# Reshaping a nanobody against a RelE/ParE toxin

A lone tryptophan sat on a strand near the N-terminus of our target, a type II toxin-antitoxin system RelE/ParE family toxin from Pseudomonadota. The binder was a nanobody, altered one swap at a time, with each variant compared against the reference, the best design so far. Every structure and binding outcome here came from computation, and none from measurement.

Target sequence: MPTKKPIIWMGSSRSDLTKMPEAVKKDFGGALHGAQEGRSPEQAKALKGKVKGAVQLSEDDDGDTYRAVYTTELNDIVYVLHCFQKKSKSGISTPRIDVDLIERRLKDARMLHKQRRKAKR

Starting nanobody: QVQLQESGGGLVQPGGSLRLSCAASGLTIRFNYMSWYRQAPGKERELVATTGPFGVDTQYADSVKGRFTISRDNAKNTVSLQMNSLKPEDTAVYYCNLEEFYYGGFREYWGQGTQVTVSS

Folding the sequences together gives this model.
Amino acid sequence: MPTKKPIIWMGSSRSDLTKMPEAVKKDFGGALHGAQEGRSPEQAKALKGKVKGAVQLSEDDDGDTYRAVYTTELNDIVYVLHCFQKKSKSGISTPRIDVDLIERRLKDARMLHKQRRKAKR
Amino acid sequence: QVQLQESGGGLVQPGGSLRLSCAASGLTIRFNYMSWYRQAPGKERELVATTGPFGVDTQYADSVKGRFTISRDNAKNTVSLQMNSLKPEDTAVYYCNLEEFYYGGFREYWGQGTQVTVSS
Repeated sequence: MPTKKPIIWMGSSRSDLTKMPEAVKKDFGGALHGAQEGRSPEQAKALKGKVKGAVQLSEDDDGDTYRAVYTTELNDIVYVLHCFQKKSKSGISTPRIDVDLIERRLKDARMLHKQRRKAKR
Repeated sequence: QVQLQESGGGLVQPGGSLRLSCAASGLTIRFNYMSWYRQAPGKERELVATTGPFGVDTQYADSVKGRFTISRDNAKNTVSLQMNSLKPEDTAVYYCNLEEFYYGGFREYWGQGTQVTVSS
């Protein structure tokens, strides 16, 4: 029956997630598990603009906001692009440094995905 | 239940080689990052090598680069660590590690460890 999609962690995203509070890690872990099974978590938000194709999870813990950004547009693999804490001083919007990192890693994930499909032929 | 079982440890002279193996049961390893750690007496456990699905994101501790090679065999559901040019400093208990997401979050699995001793 349906096999779980692999996760590939771009850059430091794995270590960044593991440093988050336990409650946040549990919520993101469950959501990422659902994404591996082809489901769209209720808390997921499609990103737009230069990071279109990525999906964001948000979780609040003790007054702080945490984010995990991944993509499922590249069939059969979940690429986790960036996991970070949103500092409250930047309001609702994602800080530019995080948006730029997500954009770069999304391009990297797309290139990596193309290379894998060619190598498997 | 997910279980990890290491094998291949032993006593070897400096400059020798060993191949460690870790057999997984209860889930397929091909979707997971697999790692080897080691712990020498009186020291903290340290990462030795890690490899992701399809062999991507393979990384080594600086102290073992060029000497150790991590590999996976998804058909046998095993991960291996080829250890060449062994030094007394490599003496430790070596552990296999797997991390998995599930509906309740995130969890790790560890093997029981296999002793590697490099001595004259």

Residues were numbered sequentially along each chain, without an antibody numbering scheme.

## 1. Tyr33→Gly

With Tyr33→Gly in the nanobody's CDR1, the target was predicted to be held more weakly. Glycine removed an aromatic ring and may have loosened the loop, but neither design could be placed reliably on the toxin, so no contact explained the loss.

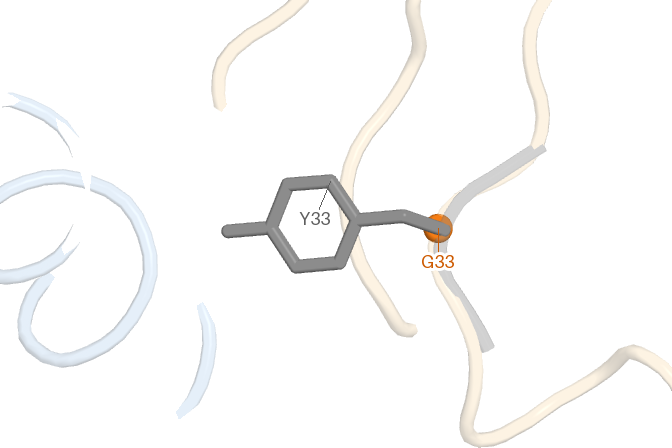
Tyr33→Gly, with the old binder laid onto the new pose, the old side chain gray, the new residue orange, and no target residue (blue when shown) near enough to draw. The close-ups each come from a single predicted structure, whose polar contacts are dashed; the text counts only contacts that most of the models share.

## 2. Tyr33→Lys

For Tyr33→Lys, the predicted call was reduced binding. Two unlike replacements had now fallen short, suggesting that the tyrosine itself mattered, although the binding geometry remained uncertain.

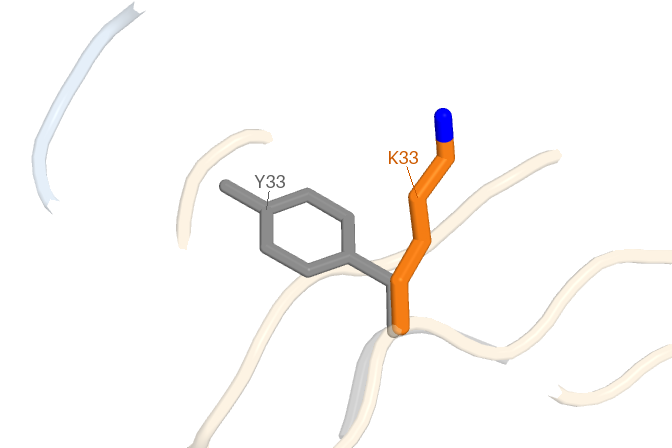
Tyr33→Lys, with the old binder laid onto the new pose and no target residue in range.

## 3. Phe31→Met

The Phe31→Met variant, also in CDR1, was computed to bind about as strongly as the reference. Trading the ring for a flexible hydrophobic chain left the nanobody's placement unresolved, and the swap was not kept.

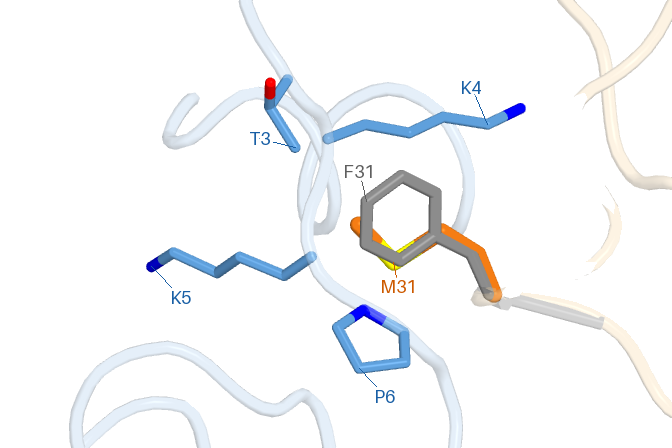
Phe31→Met beside target Thr3, Lys4, Lys5 and Pro6.

## 4. Phe101→Glu

Had Phe101→Glu been adopted in CDR3, the predicted hold on the target would have weakened. A negative charge replaced a hydrophobic ring, but without a trustworthy pose for either design, the cause stayed open.

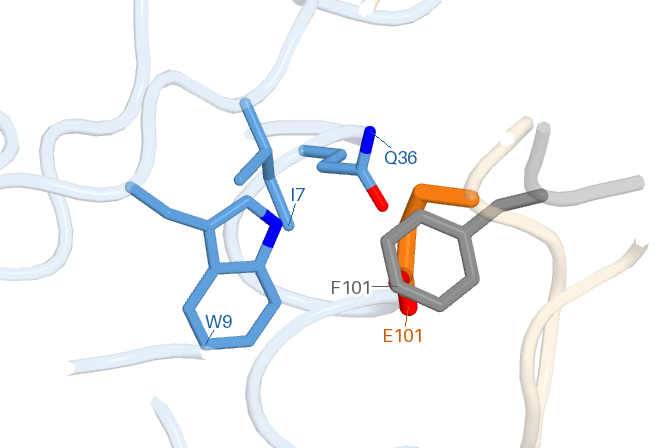
Phe101→Glu near target Ile7, Trp9 and Gln36, with the old binder laid onto the new pose.

## 5. Gly105→Pro

Next came Gly105→Pro in CDR3, and the prediction was reduced binding. Proline may have forbidden a backbone shape that glycine allowed, though there were no dependable contacts to check.

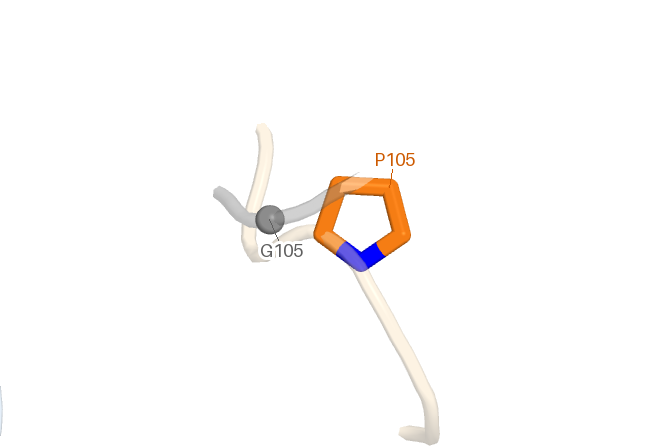
Gly105→Pro, with the old binder laid onto the new pose and no target residue nearby.

## 6. Tyr102→Met

The Tyr102→Met variant was expected to bind about as well as the reference. With or without this CDR3 ring, no clear binding mode emerged, and the starting nanobody remained the reference.

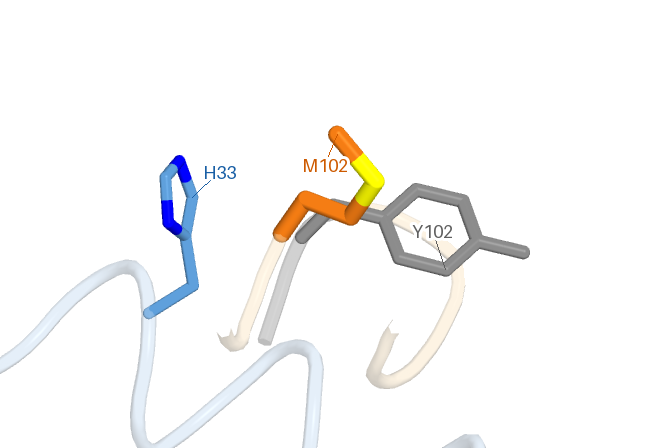
Tyr102→Met beside target His33.

## 7. Phe31→Thr

With Phe31→Thr, the target was predicted to be held far more tightly, and a well-defined pose appeared. Binder Thr31 lay against target Lys4, Lys5 and Pro6, and its backbone hydrogen-bonded to the backbone of target Ile7.

Since neither phenylalanine nor methionine had achieved this, a short, β-branched side chain plausibly let CDR1 come close enough to pair with the toxin's strand. This variant became the reference.

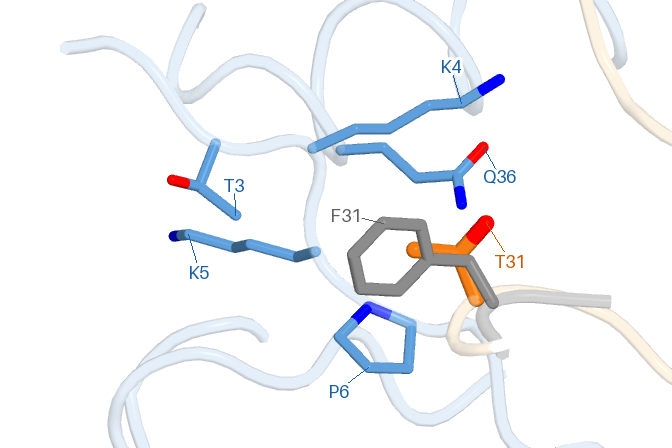
Phe31→Thr among target Thr3, Lys4, Lys5, Pro6 and Gln36.

## 8. Gly104→Ser

For Gly104→Ser in CDR3, the predicted call was sharply reduced binding. Both residues merely grazed target Lys26, so the contacts did not explain the drop. Perhaps the loop needed glycine's backbone freedom.

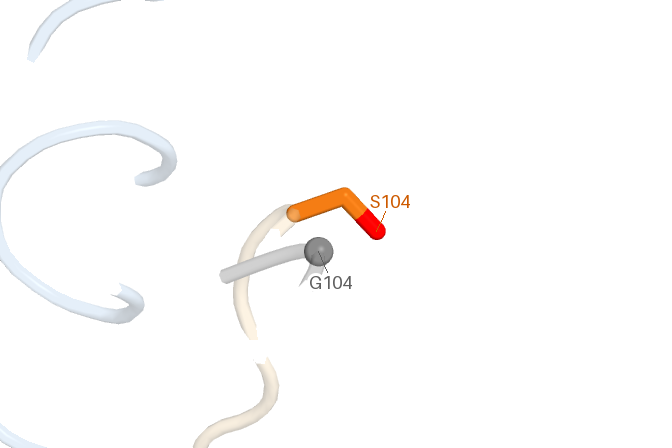
Gly104→Ser, with no target residue close enough to draw.

## 9. Thr31→Lys

The Thr31→Lys variant was computed to bind far less strongly than the reference. Threonine had nestled against target Lys4 through Pro6 and paired with Ile7, whereas lysine left no reliable pose. Like phenylalanine and methionine, it was probably too large, and the target's lysines may also have repelled it. Thr31 stayed.

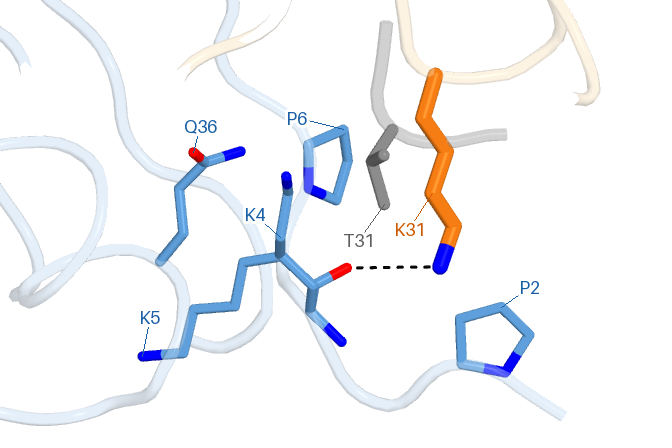
Thr31→Lys among target Pro2, Lys4, Lys5, Pro6 and Gln36.

## 10. Val56→Arg

Had Val56→Arg been adopted in CDR2, the predicted grip would have been far weaker. Valine had rested on target Ile8 and Leu112, but with arginine the nanobody's placement became uncertain. A long, charged side chain apparently did not suit that hydrophobic patch.

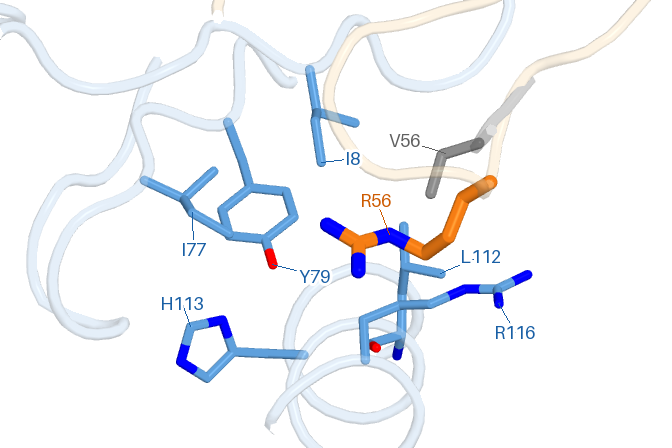
Val56→Arg, laid onto the earlier design's pose, near target Ile8, Ile77, Tyr79, Leu112, His113 and Arg116.

## 11. Phe101→Pro

Next came Phe101→Pro, and the prediction was enhanced binding. Phenylalanine had touched target Ile7, Trp9, Leu17, Gly29, Leu32 and His33, while its backbone hydrogen-bonded to Lys4 and His33. Proline kept only the Lys4 bond and the packing against Gly29, Leu32 and His33.

Its neighbours gained, however. Binder Tyr102 met target His33, binder Gly105 formed a main-chain hydrogen bond with target Lys26, and binder Phe106 reached target Trp9. A smaller residue seemingly let the rest of CDR3 settle in, and this variant became the reference.

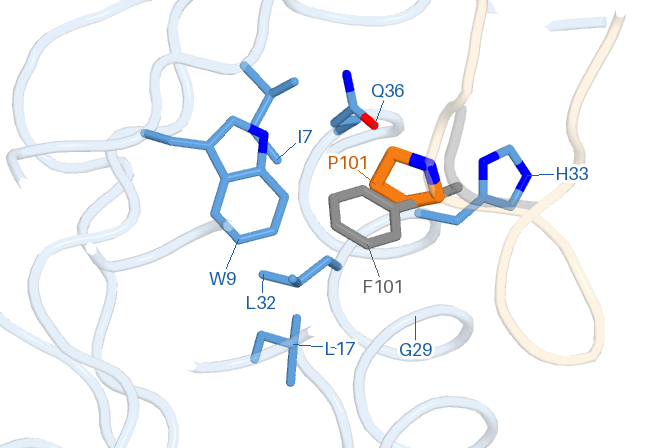
Phe101→Pro among target Ile7, Trp9, Leu17, Gly29, Leu32, His33 and Gln36.

## 12. Gly105→Asn

The Gly105→Asn variant was expected to bind less strongly than the reference. Glycine's bond to the backbone of target Lys26 disappeared, and asparagine only brushed target Glu22, Lys26, Gly29 and Gly30. Together with the earlier proline at this position, that suggested a need for glycine's small size or flexibility beside the toxin's helix.

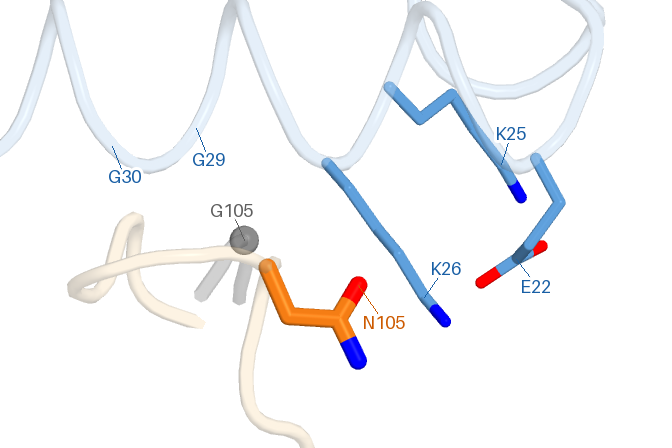
Gly105→Asn beside target Glu22, Lys25, Lys26, Gly29 and Gly30.

## 13. Thr50→Pro

With Thr50→Pro in CDR2, the target was predicted to be held more weakly. Neither residue made lasting contact with the toxin, so the effect looked indirect. Binder Asp57 gained packing and a hydrogen bond to the backbone of target Trp9, but binder Tyr33 lost its own bond to that backbone. Binder Thr31 also lost its contact with target Lys4 and its pairing with Ile7. Proline may have distorted the support beneath the loops, and Thr50 was retained.

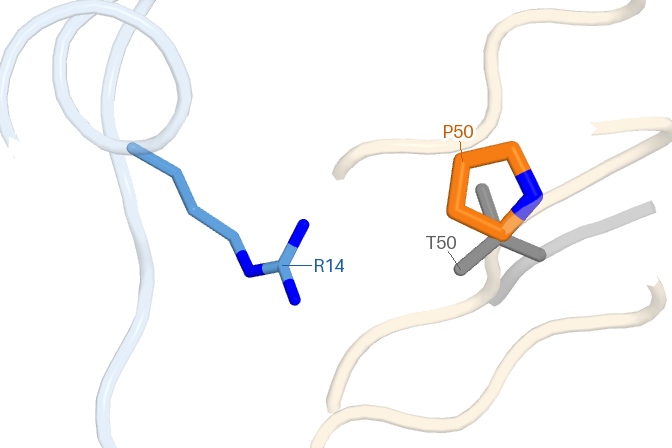
Thr50→Pro, shown with target Arg14.

## 14. Pro101→Thr

For Pro101→Thr, the predicted call was enhanced binding. Threonine preserved the backbone bond to target Lys4 and the contact with His33, gave up Gly29 and Leu32, and added side-chain hydrogen bonds to Lys4 and Gln36. Binder Phe106 picked up target Lys25, while binder Tyr102 left target His33 and binder Gly105 lost its bond to target Lys26.

The hydroxyl's new bonds probably helped outweigh those losses. Glutamate had fared poorly here, albeit in the starting nanobody, so the preference seemed to be for a compact, neutral residue. This variant became the reference.

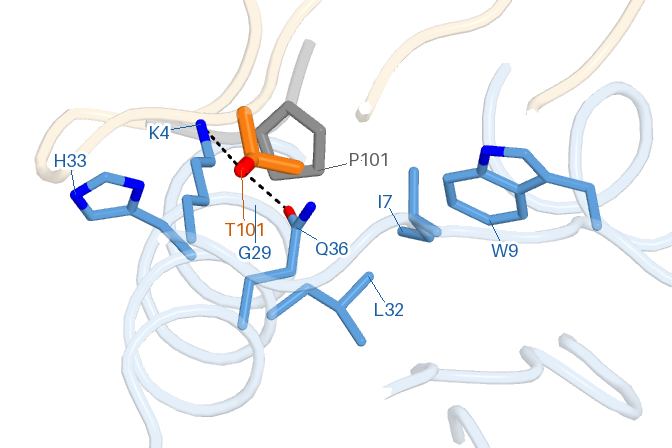
Pro101→Thr among target Lys4, Ile7, Trp9, Gly29, Leu32, His33 and Gln36.

## 15. Phe54→Tyr

The Phe54→Tyr variant, in CDR2, was computed to bind about as strongly as the reference. Both rings leaned on target Pro6, Ile77 and Arg116, so the added hydroxyl appeared to contribute little. Phenylalanine stayed.

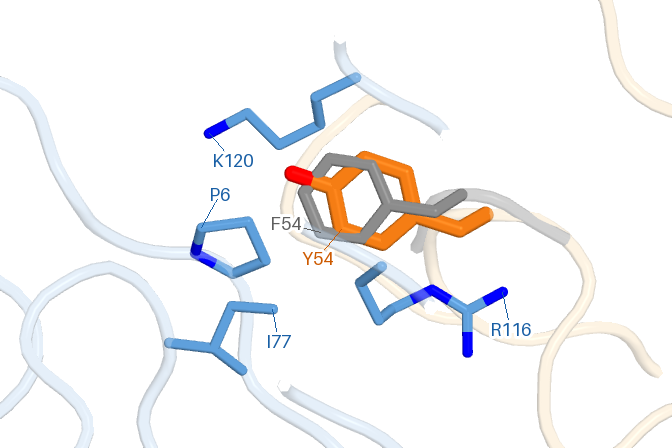
Phe54→Tyr beside target Pro6, Ile77, Arg116 and Lys120.

## What the toxin asked of a binder

The best design carried Phe31→Thr and Phe101→Thr, the latter reached by way of proline. It was predicted to bind far better than the starting nanobody, through a confidently modelled interface.

Final nanobody: QVQLQESGGGLVQPGGSLRLSCAASGLTIRTNYMSWYRQAPGKERELVATTGPFGVDTQYADSVKGRFTISRDNAKNTVSLQMNSLKPEDTAVYYCNLEETYYGGFREYWGQGTQVTVSS

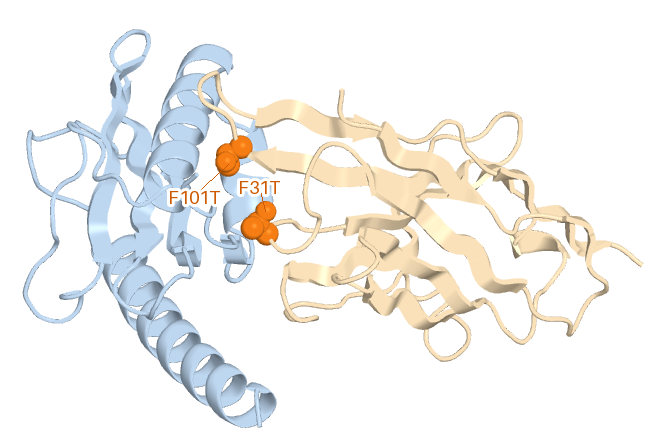
The final complex, with the target pale blue, the binder pale orange, and the changed side chains, Thr31 and Thr101, as orange spheres.

The predictions favored a binder that hugged the toxin's N-terminal loop and strand. In CDR1, that meant a compact threonine at position 31, paired with target Ile7, and a tyrosine at 33 lying on target Ile8 and Trp9. In CDR2, it meant hydrophobic cover, with valine at 56 against target Ile8 and Leu112, and either phenylalanine or tyrosine at 54. In CDR3, it meant a small, neutral hydrogen-bonding residue at 101, reaching target Lys4 and Gln36, and glycines at 104 and 105.

Other binder residues shared the modelled interface but were never varied. Arg30 bonded to the backbone of target Lys4, and Pro53 covered target Pro6 and Ile8. Glu99 and Glu100 formed salt bridges with target Arg14 and Lys4, respectively, while Phe106 lodged among target Trp9, Arg14, Leu17, Lys25 and Gly29.

The predictions disfavored long or bulky side chains at binder position 31, losing the ring at 33, proline at 50, arginine at 56, glutamate at 101, and every replacement tried for the two CDR3 glycines.